The target is acyl-ACP--UDP-N-acetylglucosamine O-acyltransferase from Lachnospiraceae: MKEYEVIQEITNACGGSNVPQTTITEMELEDIEAYVKSKHPKDFDRAVREEMEDGGVKYTLALGAVTYKYVFNEI

The starting binder is this nanobody, numbered sequentially along the chain: QVQLQESGGGLVQPGGSLRLSCAASGRISSRAYMSWFRQAPGKEREFVAVARRGGKHKFYADSVQGRFTVSRDDAKNTVYLQMNSLKPEDTAVYYCAIFGPDQNVLDADYWGQGTQVTVSS

Predicted starting complex, target first:
């Protein structure tokens, strides 16, 4: 188990506003990929994983009009 | 009780730079996030940047990524926003905010009064 800062950003292109909904949560996780998969069990195979310059990990799921982004930083 | 004081706003030409500062008075949590938001006339308030204590991990809105840099001085309870390559669409009132983890960033515990940034030729 490691402690992570988890940033979730949800953008809905159909909502008339492009302002994302952003939350920041601190949680203990063993497997960040498993966490994202638990949130999107049907669509996880569409996720794009990116390692960020500062050591964070980003997952992006573009699911029609809604885009989910998850950023994990070990703290 | 925490109070936030923003400074550094002003009028600047496109392509120019400004540096905003926000000092917090009072005690803030060791887990507090210090952040920047902005609101243009007729638009919703939007997230710009956030820094966790220690300043190691930073997060930016896509619209400012690569142009803006957030930093904080934890000894002074102060957060900064260095804004480079400014565009007219960056014109807004910029707000400083403090929040703890496990929440939507727009539900921040404390907000400043805002500082106007105007980017116009």
């Amino acid at each position: 188990m490691k402690e992570y800062e988890v940033i979730q950003e949800i953008t809905n292109a159909c909502g008339g506003s492009n302002v994302p909904q952003t939350t920041i949560t601190e949680m203990e996780l063993e497997d960040i990929e498993a966490y994202v998969k638990s949130k999107h069990p049907k669509d996880f195979d569409r996720a794009v994983r990116e390692e960020m310059e500062d050591g964070g990990v980003k997952y992006t799921l573009a699911l029609g009009a809604v885009t989910y982004k998850y950023v994990f930083n070990e703290i | 009780q925490v109070q936030l004081q923003e400074s550094g706003g002003g009028l600047v030409q496109p392509g120019g730079s400004l540096r905003l500062s926000c000092a917090a008075s009072g005690r803030i949590s060791s887990r507090a996030y210090m952040s920047w938001f902005r609101q243009a006339p007729g638009k919703e308030r939007e997230f710009v940047a956030v820094a966790r204590r220690g300043g190691k991990h930073k997060f930016y809105a896509d619209s400012v990524q690569g142009r803006f840099t957030v930093s904080r001085d934890d000894a002074k309870n102060t957060v900064y926003l260095q804004m480079n390559s400014l565009k007219p669409e960056d014109t807004a009132v910029y707000y400083c905010a403090i929040f703890g983890p496990d929440q939507n960033v727009l539900d921040a515990d404390y907000w400043g009064q805002g500082t106007q940034v105007t980017v116009s030729s």

Every structure and outcome here comes from comparing computed models, and none is an experimental measurement.

In the binder, R52 forms a salt bridge with target E26 and rests against I75, while H57, P101 and N104 meet target N73, E26 and Q21, respectively. If a variant with R52F, H57L, P101H and N104H were made, would it lose grip on the target?

Yes, its predicted grip loosens, so the starting sequence remains the working design. The complex cannot be modelled reliably. Losing the salt bridge is a plausible cause, but any of the four changes could contribute.

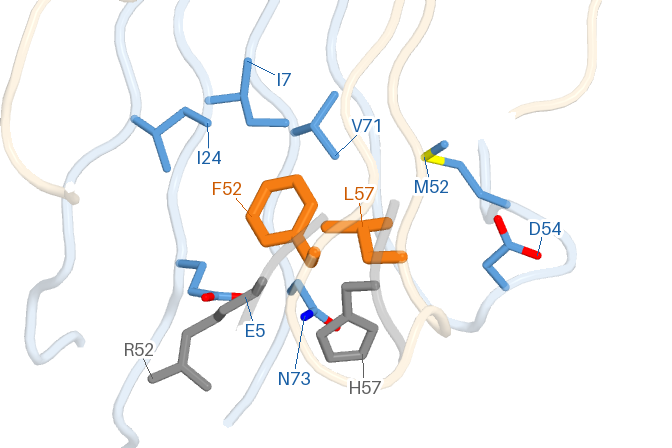
H57L and R52F near target E5, I24 and N73, with old side chains in gray, new ones in orange and target residues in blue. Dashes in these pictures mark polar contacts in a single prediction; the text goes by what most predictions agree on, which may be fewer bonds.

R52L removes that same arginine, and Q103Y replaces a binder residue whose backbone hydrogen-bonds to the backbone of target I24. Does binding get worse or better with this pair?

Worse, the prediction says. L52 settles against target E5 and I24, while Y103 only grazes I24. Binder R53 picks up contacts, but Y33 lets go of target E5 and N104 loses its hydrogen bond to Q21. The new packing probably cannot repay the lost polar bonds.

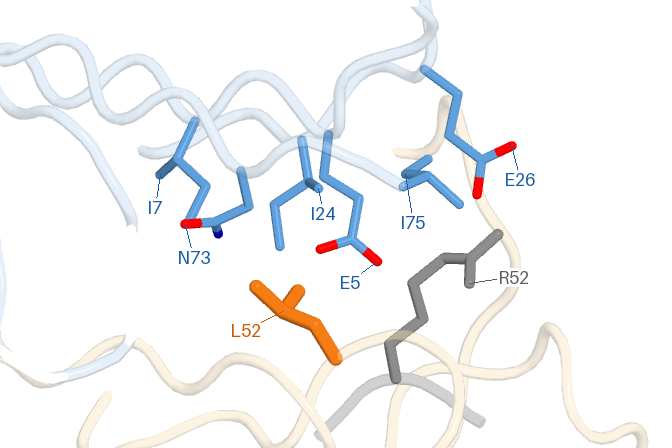
R52L with target E5, I24, E26 and I75.

Binder K56, in the CDR2 loop, has no stable partner on the target. Does the K56I variant gain or lose affinity?

Neither: predicted affinity is about unchanged, and the lysine stays. I56 brushes target D54, and binder H57 gains a hydrogen bond to that aspartate. Position 56 seems too peripheral for a hydrophobic side chain to bury much surface.

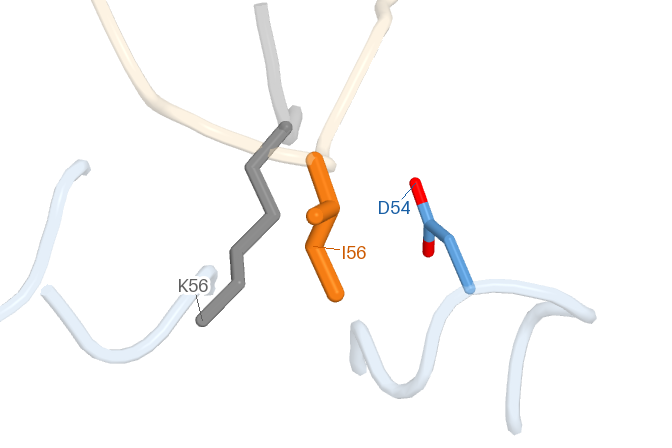
K56I beside target D54.

Next door, binder H57 leans on target N73. Would H57Q hurt the binder's grip?

Yes, it is expected to weaken binding. Q57 still lies against N73, so the contacts do not explain the loss. Perhaps the longer, more flexible glutamine fits less neatly than the ring.

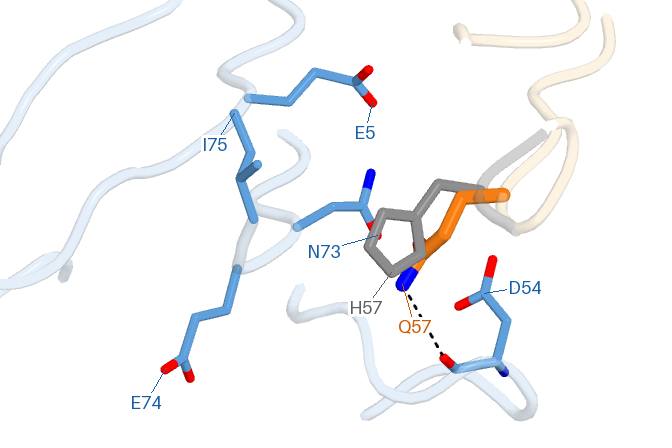
H57Q with target D54, N73 and E74.

Binder F59 covers target I7 and V71, and V105 pairs backbones with target T22 while touching I24. Could F59I and V105Y boost binding, together with H57N and N104L at the positions facing target N73 and Q21?

No, predicted binding falls sharply, and no dependable arrangement of the two proteins emerges. Shrinking one hydrophobic side chain while enlarging another may spoil the fit along the target's strands, though the individual effects cannot be separated.

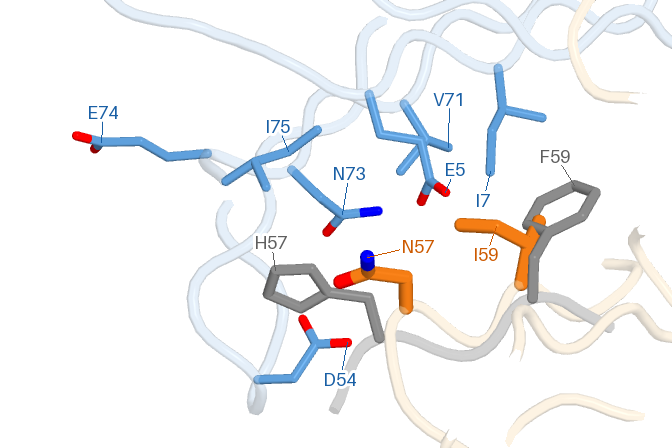
H57N and F59I with target I7, V71 and N73.

In the binder's CDR3 loop, P101 sits against target E26 and N104 hydrogen-bonds to target Q21. Is a variant with P101K and N104H worse at binding than the working design?

Yes, it is modelled as worse. Both new residues keep those contacts, and binder H57 even reaches target E5, so there is no obvious culprit. The lysine forms no salt bridge with E26: placing opposite charges close together does not guarantee that they pair.

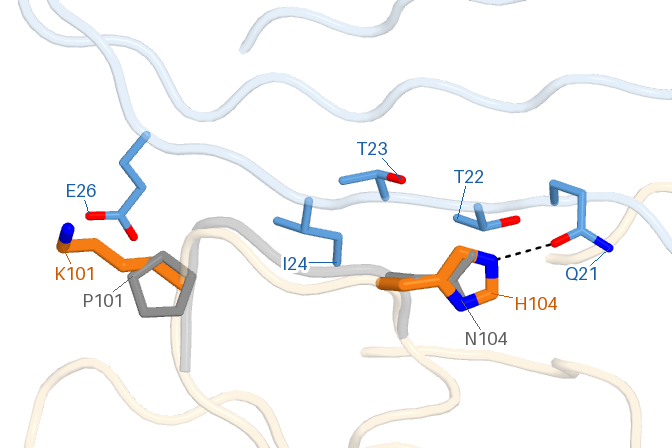
N104H and P101K with target Q21, T23 and E26.

R31P takes away a CDR1 arginine that forms a salt bridge with target E26, and N104E puts an acid in place of the asparagine bonded to target Q21. Would this variant lose grip?

No, its computed grip tightens, and both changes enter the working design. P31 has no lasting contact, but E104 keeps the hydrogen bond and also nestles against Q21, while binder H57 bonds to target D54. Glutamate's extra reach may help, or proline may steady CDR1. The R31 salt bridge appears dispensable, perhaps because binder R52 also serves E26.

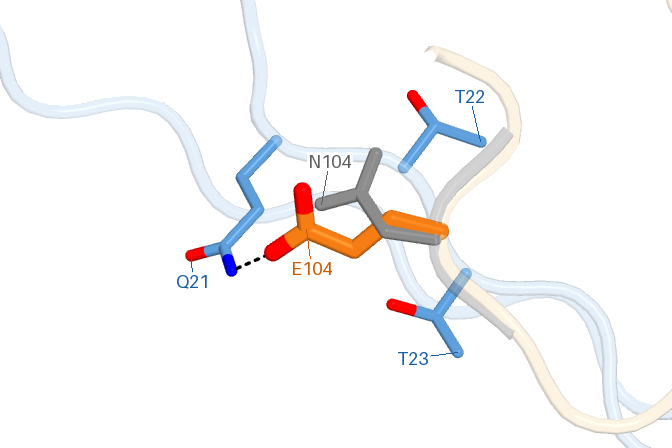
N104E with target Q21, T22 and T23.

Binder Y33 hydrogen-bonds to target E5 and E26 and, like binder F99, lies against target I24. Is binding worse or better with Y33R and F99L?

Better, according to the model, and both are kept. R33 forms salt bridges with both glutamates and still covers I24, although L99 now only skims I24 and binder V50 leaves it. Binder R52 also gains a salt bridge to E5. Matching an acidic patch with positive charge is a likely explanation, but the two changes are not tested apart.

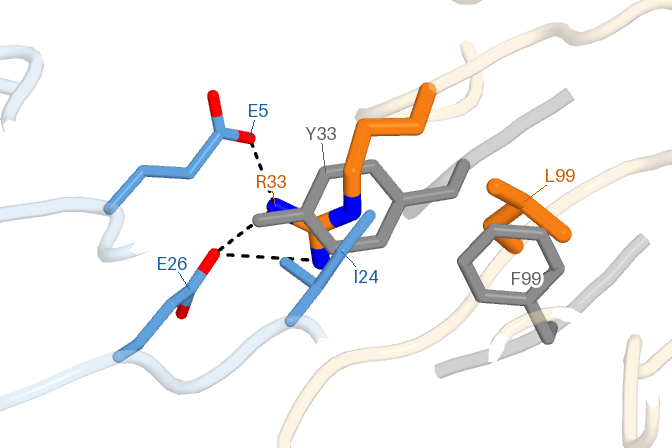
Y33R and F99L with target E5, I24 and E26.

Binder D102 holds the edge of a target strand, pairing backbones with I24, resting on T25 and hydrogen-bonding to the backbone of E26. Does affinity rise or fall when D102E is combined with L99Y, at the position that skims I24?

Predicted affinity falls steeply. E102 and Y99 each make only glancing contact with I24, and the bonds from position 102 disappear. Binder V50 returns to I24 without rescuing the variant. Glutamate keeps the charge, so its extra carbon may be what upsets the geometry, though the bulkier tyrosine could share the blame.

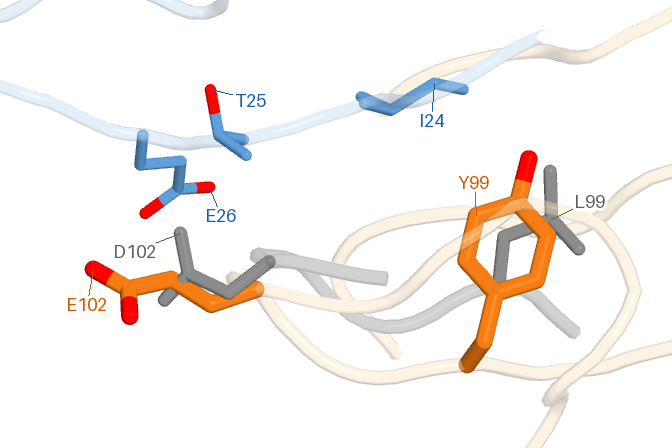
D102E and L99Y with target I24, T25 and E26.

Binder G55 and L106 have no regular target contacts, K58 makes a backbone hydrogen bond to target D54, and P101 rests on target E26. Would G55S, K58R, P101G and L106M together hurt the grip?

No, they are predicted to improve it, and all four are carried forward. S55 stays clear, while R58, G101 and M106 lightly touch target D54, I24 and V19, respectively. Binder K56 and H57 gain hydrogen bonds to the D54 backbone, but R52 loses its bridge to E5 and D102 its backbone bond to I24. The loops may be settling into a better overall fit, with no single change clearly responsible.

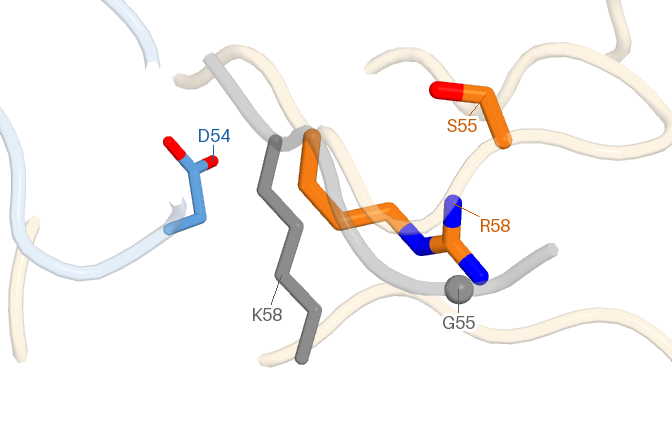
K58R and G55S near target D54.

Binder R33 now bridges target E5 and E26, H57 bonds to target D54 and N73, F59 covers target I7 and V71, and L99 grazes target I24. Could R33F, H57R, F59L and L99I strengthen binding?

No, binding is expected to be much weaker, and the model cannot place the binder with confidence. Phenylalanine cannot replace arginine's salt bridges, which offers one likely reason among several simultaneous disruptions.

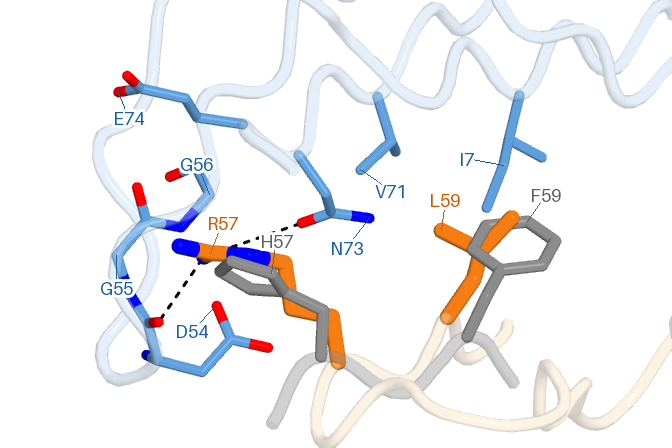
H57R and F59L with target I7, D54, V71 and N73.

H57T and F59I alter just the CDR2 residues facing target D54 and N73 and the hydrophobic I7 and V71. Is this variant a poorer binder than the working design?

Yes, far poorer in the prediction, with no trustworthy complex to inspect. Both changes trade a flat ring for a side chain that branches near the backbone and may not span the same surface. Every variant replacing F59 so far has fared badly, but each also changes H57.

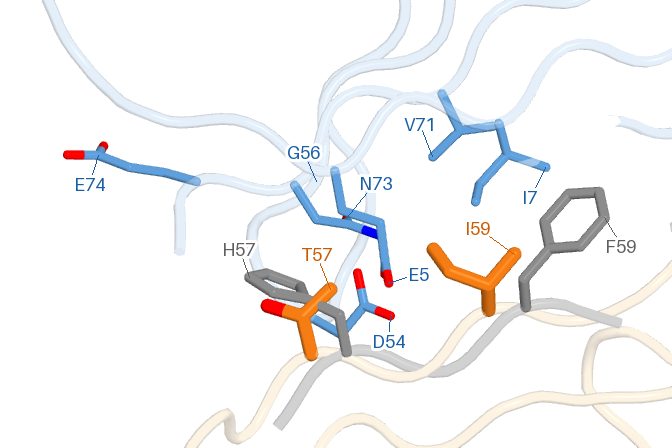
H57T and F59I with target I7, D54, V71 and N73.

Binder G100 sits in CDR3 without a consistent target contact. Would the G100L variant lose its hold?

No, its modelled hold tightens, and L100 joins the working design. The leucine has no consistent contact either, so the interface offers no direct explanation. Replacing a flexible glycine may help the loop keep its binding shape.

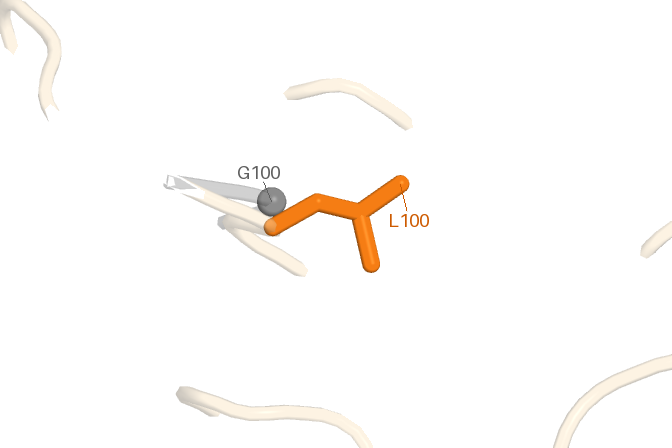
G100L, with no target residue close enough to be drawn.

Binder H57 hydrogen-bonds to target D54 and N73 and fits against both, as well as target G55. Does H57N alone make binding worse or better?

Most likely neither: the predictions are comparable, and histidine stays. N57 keeps the bonds to D54 and still touches N73, though the N73 hydrogen bond, the G55 contact and binder K56's bond to D54 are gone. Asparagine may mimic histidine's polar reach better than glutamine does, although H57Q was tried in an earlier design.

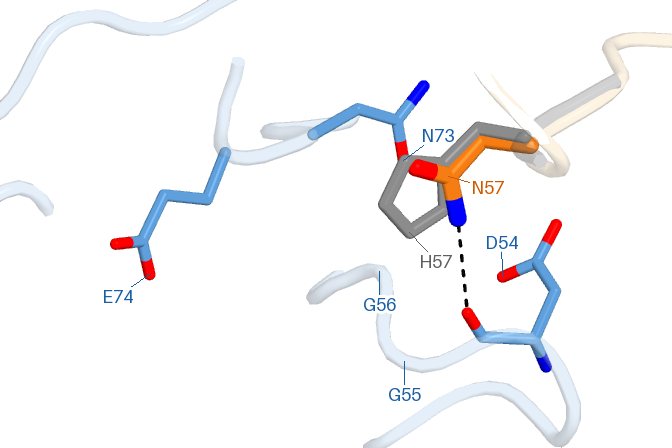
H57N with target D54, G55 and N73.

R33P and H57W replace the binder's partners for target E5, E26, D54 and N73, while D102S and Q103D alter the stretch running along target I24 to E26. Does the combination gain or lose affinity?

It loses a great deal of predicted affinity, and the binder's position becomes uncertain. Proline removes the salt bridges at position 33 and tryptophan may crowd position 57, but the CDR3 changes could matter too.

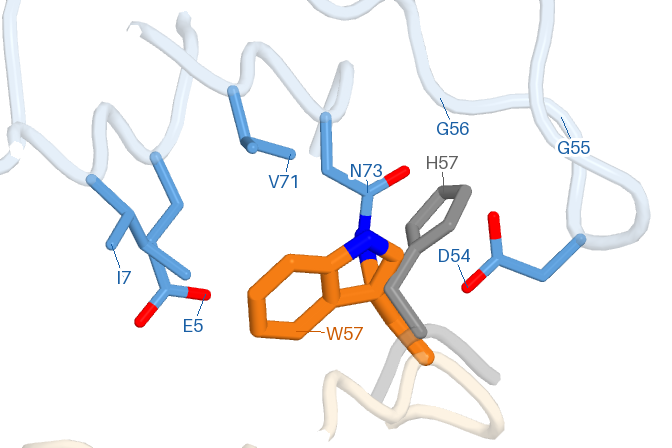
H57W with target D54, G55, V71 and N73.

Binder R52 still pairs with target E26 and touches I75, while D102 rests on target T25 and bonds to the E26 backbone. Would R52L with D102N hurt the grip?

Yes, computed binding weakens greatly. N102 preserves the aspartate's contacts, but L52 only lies against target E5. Binder R33 also loses its packing on E5, and E104 releases target Q21. The missing arginine is the likelier cause, since every variant removing it does worse, though none removes it alone.

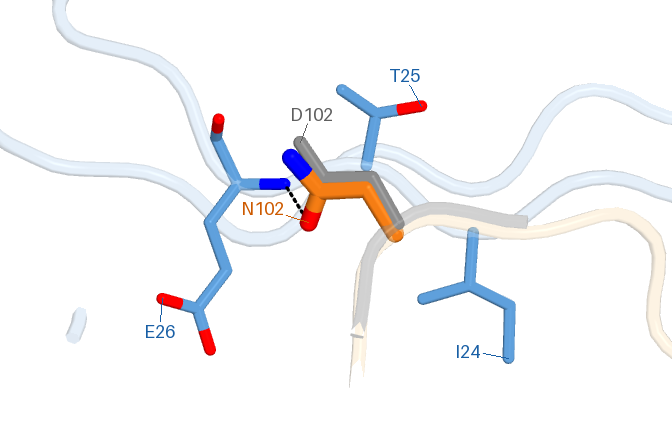
D102N with target I24, T25 and E26.

The best design overall carries R31P, Y33R, G55S, K58R, F99L, G100L, P101G, N104E and L106M. It has a confidently modelled interface and is predicted to bind far better than the start: QVQLQESGGGLVQPGGSLRLSCAASGRISSPARMSWFRQAPGKEREFVAVARRGSKHRFYADSVQGRFTVSRDDAKNTVYLQMNSLKPEDTAVYYCAILLGDQEVMDADYWGQGTQVTVSS

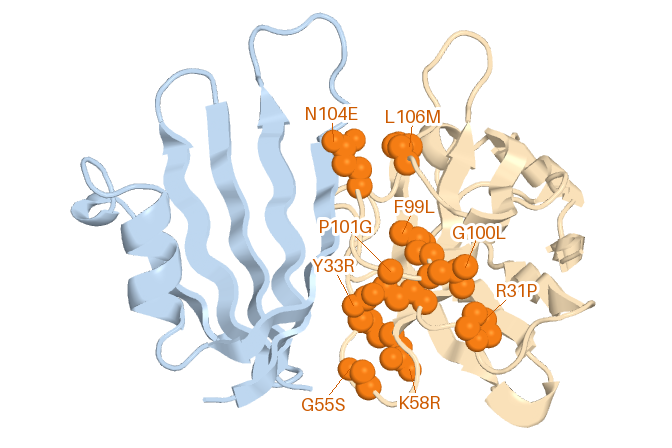
The final complex, with the target in pale blue, the binder in pale orange and the side chains that differ from the start as orange spheres.

Against this target, the predictions favor arginines at binder positions 33 and 52, where they meet the acidic patch of target E5 and E26 and also lie against I24 and I75. In CDR2, they favor a compact hydrogen-bonding residue at 57, histidine or asparagine, between target D54 and N73. Phenylalanine at 59 appears to suit target I7 and V71, though it is never changed alone.

Binder positions 102 to 105 follow the target strand from Q21 to E26. The favored arrangement has a short aspartate at 102, backbone pairing through Q103 and a small hydrophobic V105, and glutamate at 104 beside target Q21. Leucine at 100 helps predicted binding without a steady contact of its own.

The models argue against hydrophobic replacements for the two arginines, glutamine or bulky residues at 57, smaller aliphatic residues at 59, and CDR3 changes that pull the loop off the target strand. Apart from H57Q, those warnings come from combined changes, so they are less certain for any one position.